# Fitting a minibinder to an IPExxxVDY family protein

Picture a phenylalanine standing out from a helix, with an asparagine one turn along and a loop nearby that carries a leucine, a lysine and an arginine. This is our site, on an IPExxxVDY family protein from a Flavobacteriaceae bacterium, and facing it is a 63-residue minibinder. Every structure and binding effect here is a computed estimate, untested by experiment.

Our target, possibly one domain of the protein: MGQKIYHLEVEEYPVEEYWMAVHSPVEAHQIAFYINQHSSILLKRSQKDLENIRKQGPFQLFEWEDLYTDTKCLLLSNKTIEEKSSPLSKNGTLFELPERNEVSLFTEFKQTDFFIKSTENTLLTTLQNKLRKWPLISMCYRISLEKISSQSNQILE

Our starting binder: NSWDRIVNAEGKTEAEVYDEVFDLLKEKDLERAREIVNESLLEPSMREFFIAHINMVEERLAQ

The two are predicted to dock like this:
Amino acid sequence: MGQKIYHLEVEEYPVEEYWMAVHSPVEAHQIAFYINQHSSILLKRSQKDLENIRKQGPFQLFEWEDLYTDTKCLLLSNKTIEEKSSPLSKNGTLFELPERNEVSLFTEFKQTDFFIKSTENTLLTTLQNKLRKWPLISMCYRISLEKISSQSNQILE
Amino acid sequence: NSWDRIVNAEGKTEAEVYDEVFDLLKEKDLERAREIVNESLLEPSMREFFIAHINMVEERLAQ
Repeated sequence: MGQKIYHLEVEEYPVEEYWMAVHSPVEAHQIAFYINQHSSILLKRSQKDLENIRKQGPFQLFEWEDLYTDTKCLLLSNKTIEEKSSPLSKNGTLFELPERNEVSLFTEFKQTDFFIKSTENTLLTTLQNKLRKWPLISMCYRISLEKISSQSNQILE
Repeated sequence: NSWDRIVNAEGKTEAEVYDEVFDLLKEKDLERAREIVNESLLEPSMREFFIAHINMVEERLAQ
């Protein structure tokens, strides 16, 4: 009479965090409007812009949430122009020369223009299919959580 | 940041107008949303943006 030894299983909660990358020359608000026009959600620009892990920014955030279904969607700009003082201006007290650099929200993904995150896999698949029909989207594709999670918790805190 | 710019006679910022319009869109109160947009000193592109969203929600409701 053998007994199976059952491990007390670490609960494998479904990770409610699904990501895709979007490459497009358009502005974030144009992507948000296209999504709003072709889906059942309504992305709204957040008053809170994002910073990357080096405190560079600002990066635009659009968000939508349905409290009844506990579903959420984010659209994030991954690129912005940061203005800062040049090293020469630290030594030159008479003039400050601003320096403008393109920076990324997710520093490991410098080529990506936008990210879309959702708590619902089906919603993200629907949005991916809609975006692929728009000629102004160069590419959009899923990103594994393993590739993005190292920074996302700090950025979206 | 243009979000802090005062855009109506009540002293509301652009950020406050943006939130209010979108809250009204979610509530489907399109008449009030249009009224707020018309009463606000918005850049033409932002005005067009709000009007486009109001029209989009109106079309959803008509279906």

Each variant is built on the best design so far and compared with it.

## D19S

We begin in the binder's first helix, where Asp19 forms a salt bridge with target Lys44 and a hydrogen bond to target Gln47. Owing to D19S, the complex is predicted to weaken. No reliable pose emerges, perhaps because serine lacks the charge that pairs with the lysine.

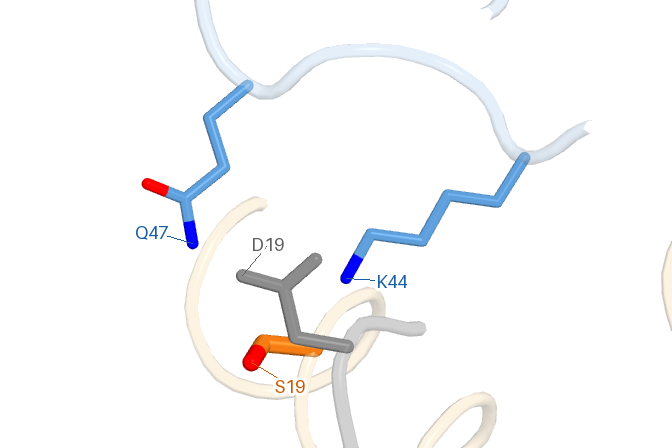
D19S beside target Lys44 and Gln47, with the old side chain gray, the new one orange and target residues blue. Throughout, dashed lines are the polar contacts of just the one model drawn; the text follows the consensus of the predictions, so the two can differ.

## S45K+F50L+A52G+N55D

Among these third-helix positions, only binder Ala52 steadily touches the target, at Phe33. Predicted affinity after the swaps improves, and we carry all four forward. Binder Lys45 grazes target Glu27, and Gly52 just brushes Phe33. Binder Phe49 and His53 gain packing on target His29 and Asn36, while binder Arg60 loses its bond to target Ile41. Glycine may let the helices sit closer, but no swap can be credited alone.

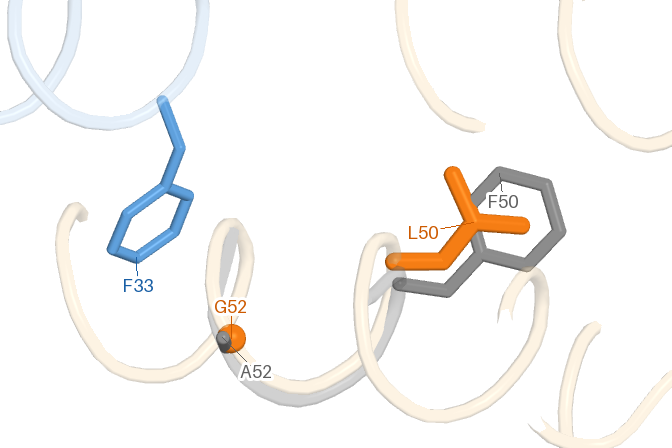
A52G and F50L, with target Phe33.

## A15N+L25D+G52E+R60Y

Binder Ala15, Leu25 and Gly52 lightly touch target Gln47, Leu42 and Phe33, respectively. Binder Arg60 hydrogen-bonds to the target backbone at Asn36, Gln37 and Ser39. Edited this way, the binder is expected to bind far less strongly. Its placement becomes uncertain; plausibly, the new acids dislike their greasy neighbors and tyrosine cannot replace arginine's bonds.

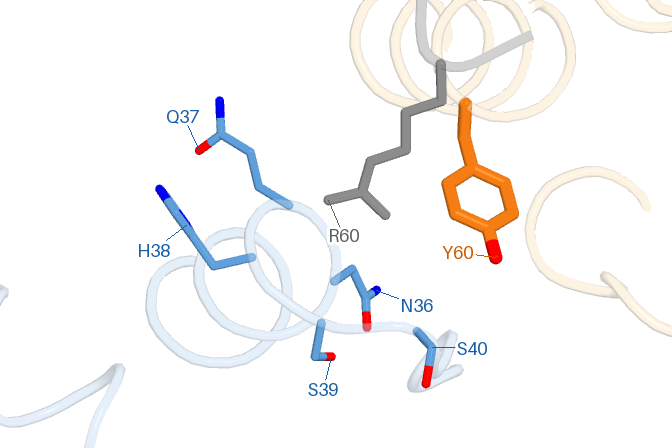
R60Y overlaid on the earlier pose, near target Asn36, Gln37 and Ser39.

## F22L

Binder Phe22 lies against Leu42 and Lys44 of the target loop. This variant's predicted affinity is much lower, with no dependable pose. Leucine is hydrophobic too, so the ring's broad, flat surface probably matters.

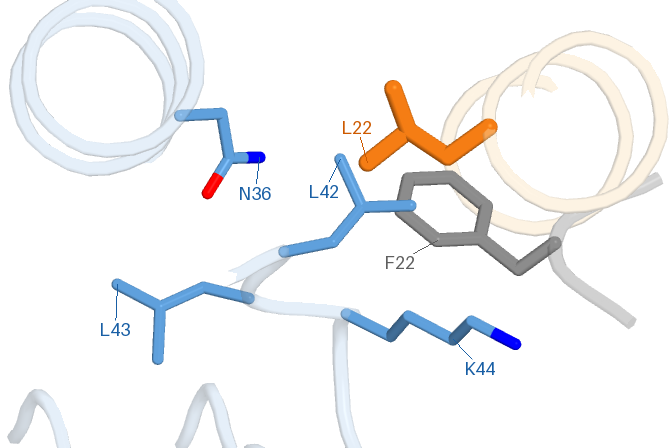
F22L, with target Leu42, Leu43 and Lys44.

## A15L+F22W+F49Y+R60S

Binder Ala15 grazes target Gln47, Phe22 meets the loop, Phe49 rests on target His29 and Phe33, and Arg60 holds the target backbone. With these swaps, the computed verdict is severe impairment. No convincing complex forms. Larger rings may crowd the site, and serine lacks arginine's reach.

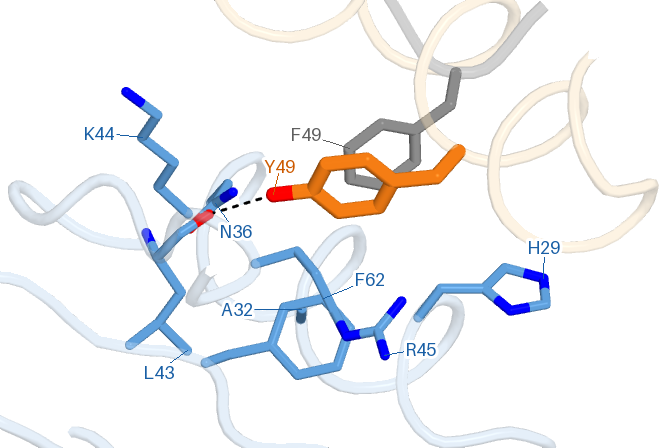
F49Y, with target His29, Ala32 and Phe62.

## Y18K+F22M+K45R+M56R

Binder Tyr18 lies along target Lys44 and Arg45, bonding to the latter's backbone, with binder Phe22 alongside. Binder Lys45 skims target Glu27, and Met56 covers target Asn36 and Gln37. Owing to these swaps, the modeled complex weakens sharply and has no settled arrangement. We have removed two rings and brought positive charge toward a basic loop; either could hurt.

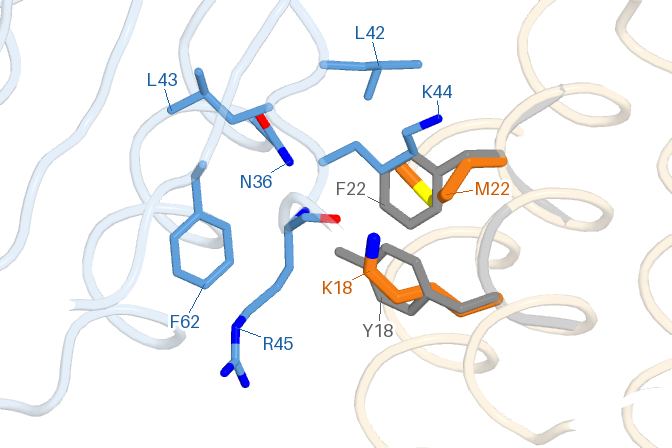
Y18K and F22M overlaid on the earlier pose, near target Leu42, Lys44 and Arg45.

## H53M

Binder His53 leans on target Phe33 and Asn36, and hydrogen-bonds to that asparagine. Predicted affinity after H53M is reduced. Methionine keeps the packing and even reaches target Leu42, but the hydrogen bond disappears. Extra hydrophobic contact apparently cannot pay for that loss.

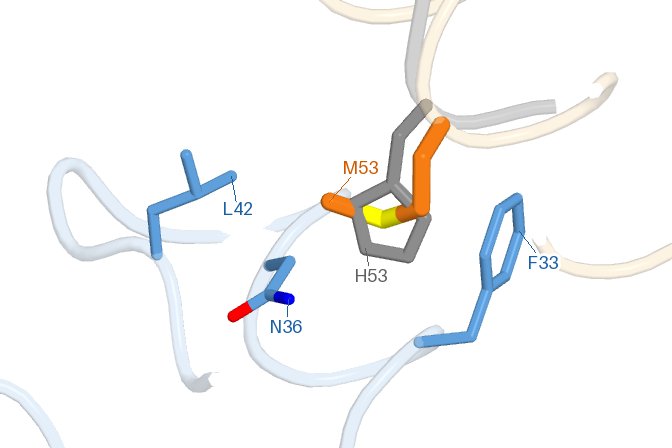
H53M, with target Phe33, Asn36 and Leu42.

## D19N

Back to binder Asp19, the partner of target Lys44 and Gln47. With asparagine here, we expect far weaker binding. There is no trustworthy pose, although the side chain keeps nearly the same shape, which points to the negative charge as what counts.

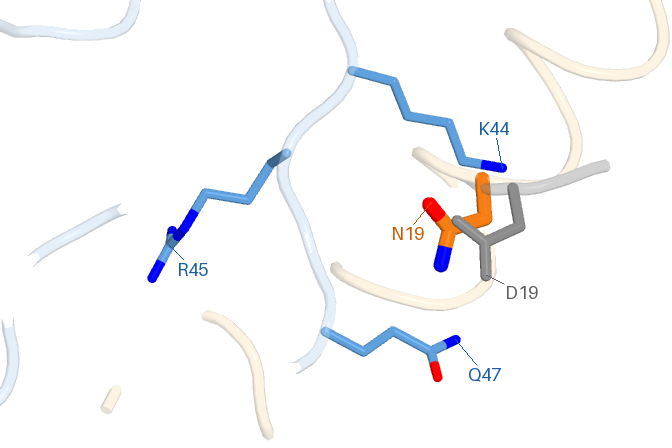
D19N, with target Lys44, Arg45 and Gln47.

## W3L+D19R+F22Y+F49L

Binder Trp3 rests on target Arg45, Asp19 and Phe22 flank target Lys44, and Phe49 meets target His29 and Phe33. This variant's computed affinity is far lower, and its docking is unresolved. An arginine facing Lys44 likely turns attraction into repulsion, though three aromatics change too.

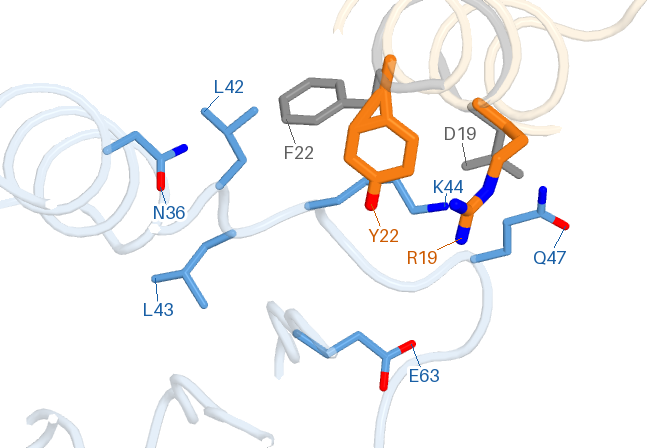
F22Y and D19R overlaid on the earlier pose, near target Leu42, Lys44 and Gln47.

## Y18K+H53F+M56F+R60E

Binder Tyr18 grips the target loop, while binder His53, Met56 and Arg60 converge around target Asn36. If these swaps go in, the predicted verdict is major impairment. We get no credible pose, perhaps because the hydrogen bonds of Tyr18, His53 and Arg60 are all disturbed together.

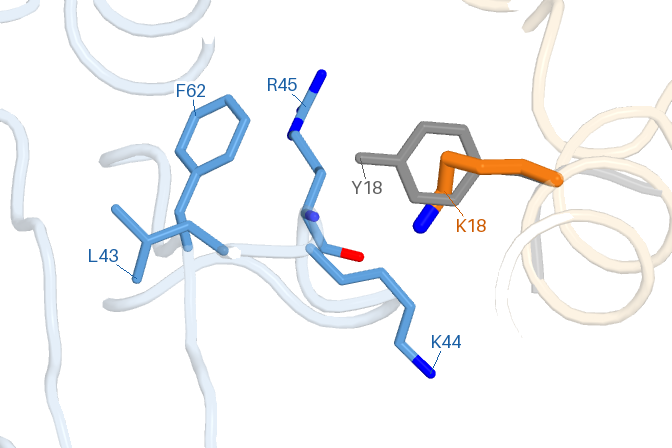
Y18K overlaid on the earlier pose, near target Lys44, Arg45 and Phe62.

## H53N

Again we take binder His53, which sits on target Phe33 and bonds to target Asn36. Owing to H53N, the complex is predicted to strengthen greatly, and we keep the swap. Asparagine preserves both interactions. Meanwhile binder Phe22, Lys45 and Phe49 gain packing on target Leu43, His29 and Ala32, respectively. A smaller polar group seems to keep the bond while letting its neighbors settle in.

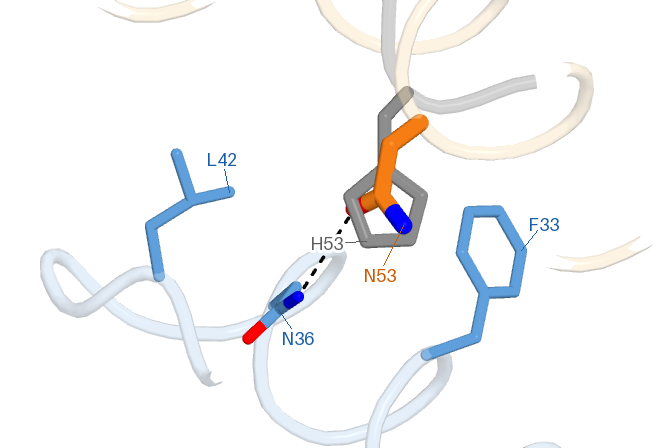
H53N, with target Phe33, Asn36 and Leu42.

## D4Y

Asp4, in a binder loop, has no lasting target contact. Predicted affinity after D4Y is greatly reduced. The tyrosine only brushes target Gln47. Binder Asn53 loses its packing on target Phe33, and binder Met56 and Arg60 let go of target Gln37, although Arg60 regains its bond to target Ile41. The ring may nudge the whole binder out of register.

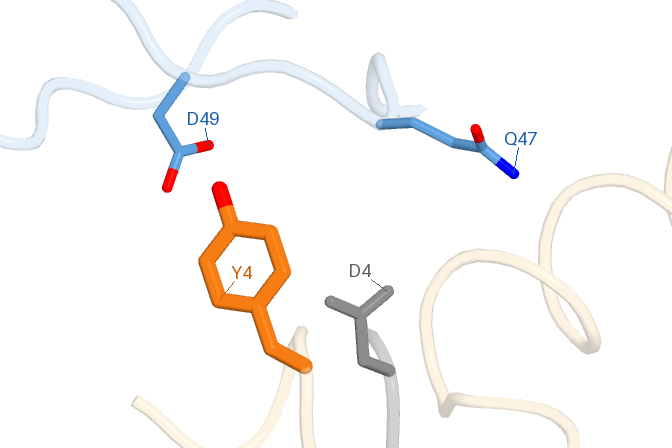
D4Y, with target Gln47 and Asp49.

## F22W+M46V+F49M+G52F

Binder Phe22 now spans target Leu42 to Lys44, and Phe49 nestles among target His29, Ala32, Phe33 and Phe62. Binder Met46 and Gly52 skim target Arg45 and Phe33. So edited, the binder should bind much less strongly, by prediction, and it finds no clear position. Bulk at binder positions 22 and 52 may hold the surfaces apart.

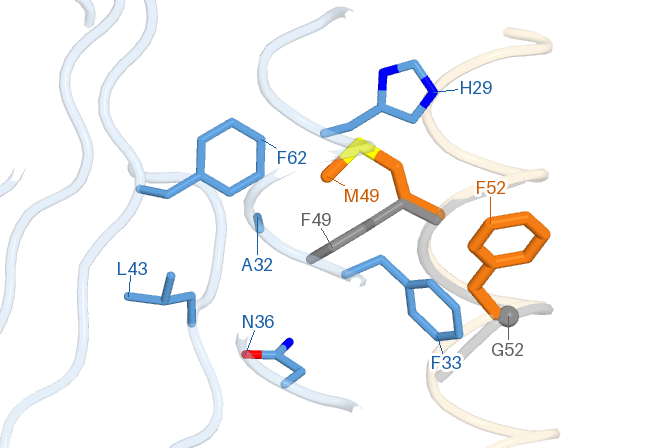
F49M and G52F overlaid on the earlier pose, near target His29, Ala32 and Phe33.

## F22Y+F49H+N53V+M56R

Binder Phe22 and Phe49 occupy those same patches, while binder Asn53 and Met56 meet target Asn36. This variant's predicted affinity is far lower, without a reliable pose. Three hydrophobic side chains become more polar and a polar one turns hydrophobic, probably mismatching the surface in both directions.

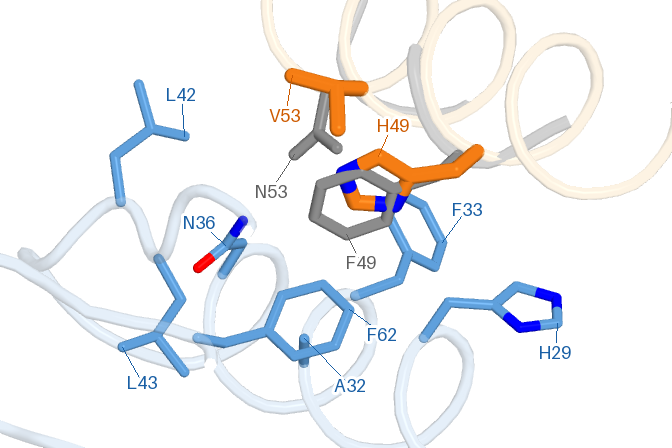
F49H and N53V overlaid on the earlier pose, near target His29, Phe33 and Asn36.

## D19S+E48G+F49M+M56G

Binder Asp19 pairs with target Lys44, Glu48 hydrogen-bonds to target His29, and Phe49 and Met56 cover the target helix. With these swaps, the computed verdict is impairment. The binder shifts: its Ser19 hydrogen-bonds to Lys44, and its Asp23 takes over the salt bridge. Binder Met49 meets target His29, Gln30 and Phe33, while the glycines contribute little. Binder Tyr18 and Phe22 reach Phe33, but Trp3 leaves target Arg45. The new contacts apparently fail to replace the old.

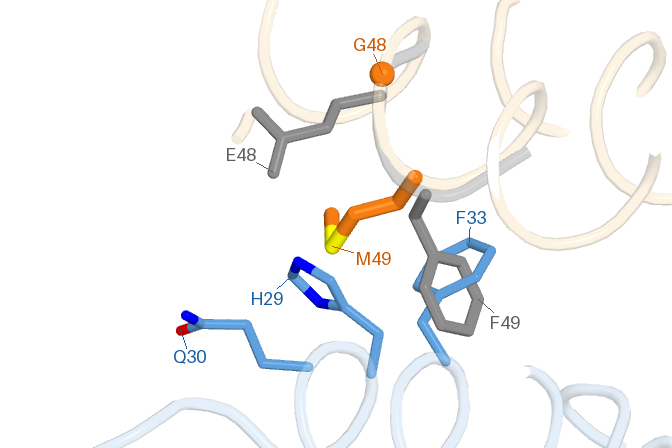
F49M and E48G with the old binder overlaid on the new pose, near target His29, Gln30 and Phe33.

## K45R+F49V+N53L+M56Y

Binder Lys45 now forms a salt bridge with target Glu27, and binder Phe49, Asn53 and Met56 follow the target helix from His29 to Gln37. Owing to these swaps, the predicted complex weakens drastically and its pose is uncertain. Valine probably underfills the ring's space, and leucine cannot bond to Asn36.

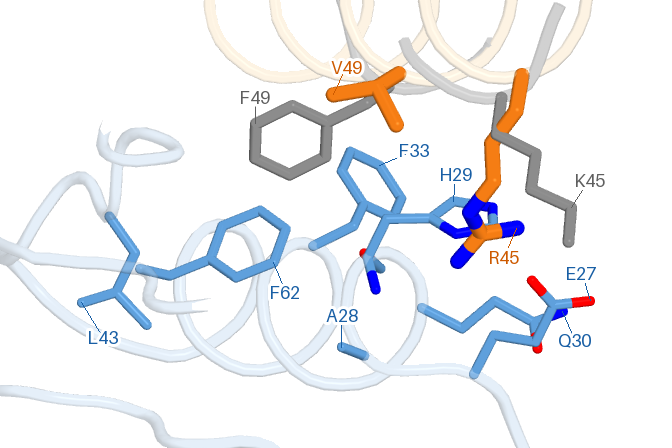
F49V and K45R overlaid on the earlier pose, near target Glu27, His29 and Phe33.

## V57L

Val57, in the binder's third helix, makes no steady target contact. Predicted affinity after V57L improves, so the swap stays. Leucine makes no steady contact either, and binder Ala15 loses packing on target Gln47, so contacts don't explain the gain. Leucine's greater liking for helices might help.

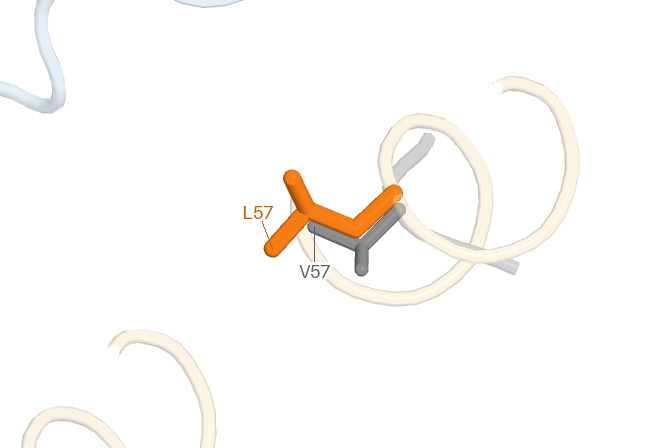
V57L, with no target residue close enough to draw.

## A15P+E48Y+F49L+R60Q

Binder Ala15 bonds through its backbone to target Gln47, Glu48 and Phe49 meet target His29, and Arg60 holds the target backbone. Edited like this, the binder is expected to bind far less strongly, with no convincing pose. Proline has no backbone hydrogen to donate, and glutamine offers fewer donors than arginine; both may contribute.

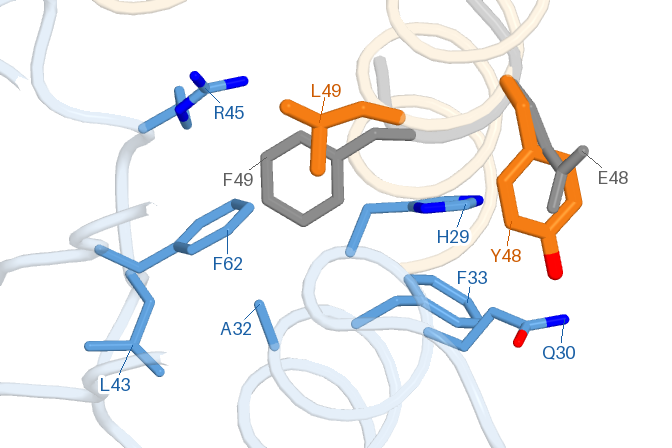
F49L and E48Y overlaid on the earlier pose, near target His29, Phe33 and Phe62.

## What this target wants

Our best design carries S45K+F50L+A52G+H53N+N55D+V57L. It is predicted to bind far better than the start, with a confidently modeled interface.

Its sequence: NSWDRIVNAEGKTEAEVYDEVFDLLKEKDLERAREIVNESLLEPKMREFLIGNIDMLEERLAQ

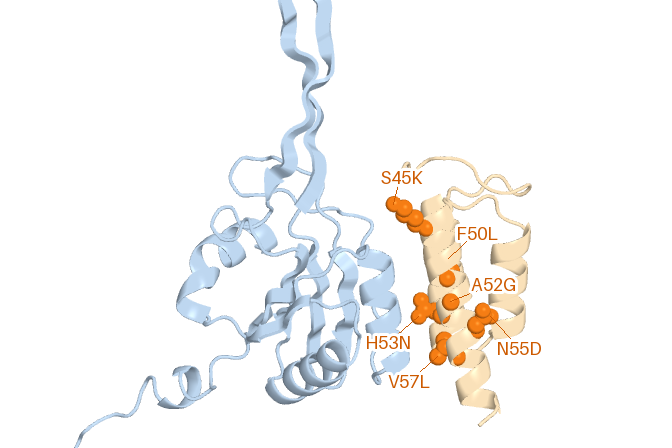
The final complex, with the target pale blue, the binder pale orange and side chains that differ from the start as orange spheres.

Along the target loop, the predictions favor phenylalanine at binder position 22, against Leu42 to Lys44, and a negative charge at binder position 19, facing Lys44. Single swaps support both. Binder Trp3 and Tyr18 add aromatic packing on target Arg45.

Along the target helix, they favor a small hydrogen-bonding side chain at binder position 53, with asparagine best among those tried. Around it, binder Phe49 fills the patch by target Phe33, Met56 covers target Asn36 and Gln37, and Arg60 bonds to the target backbone. Binder Lys45 and Glu48 pair with target Glu27 and His29. These positions, like 3 and 18, change only in groups, so their individual needs are less certain.

The predictions argue against neutralizing binder Asp19, trading Phe22 for leucine, making position 53 hydrophobic and, more tentatively, enlarging Gly52. Positions without steady contact matter too: leucine is favored at binder position 57, and tyrosine strongly disfavored at position 4.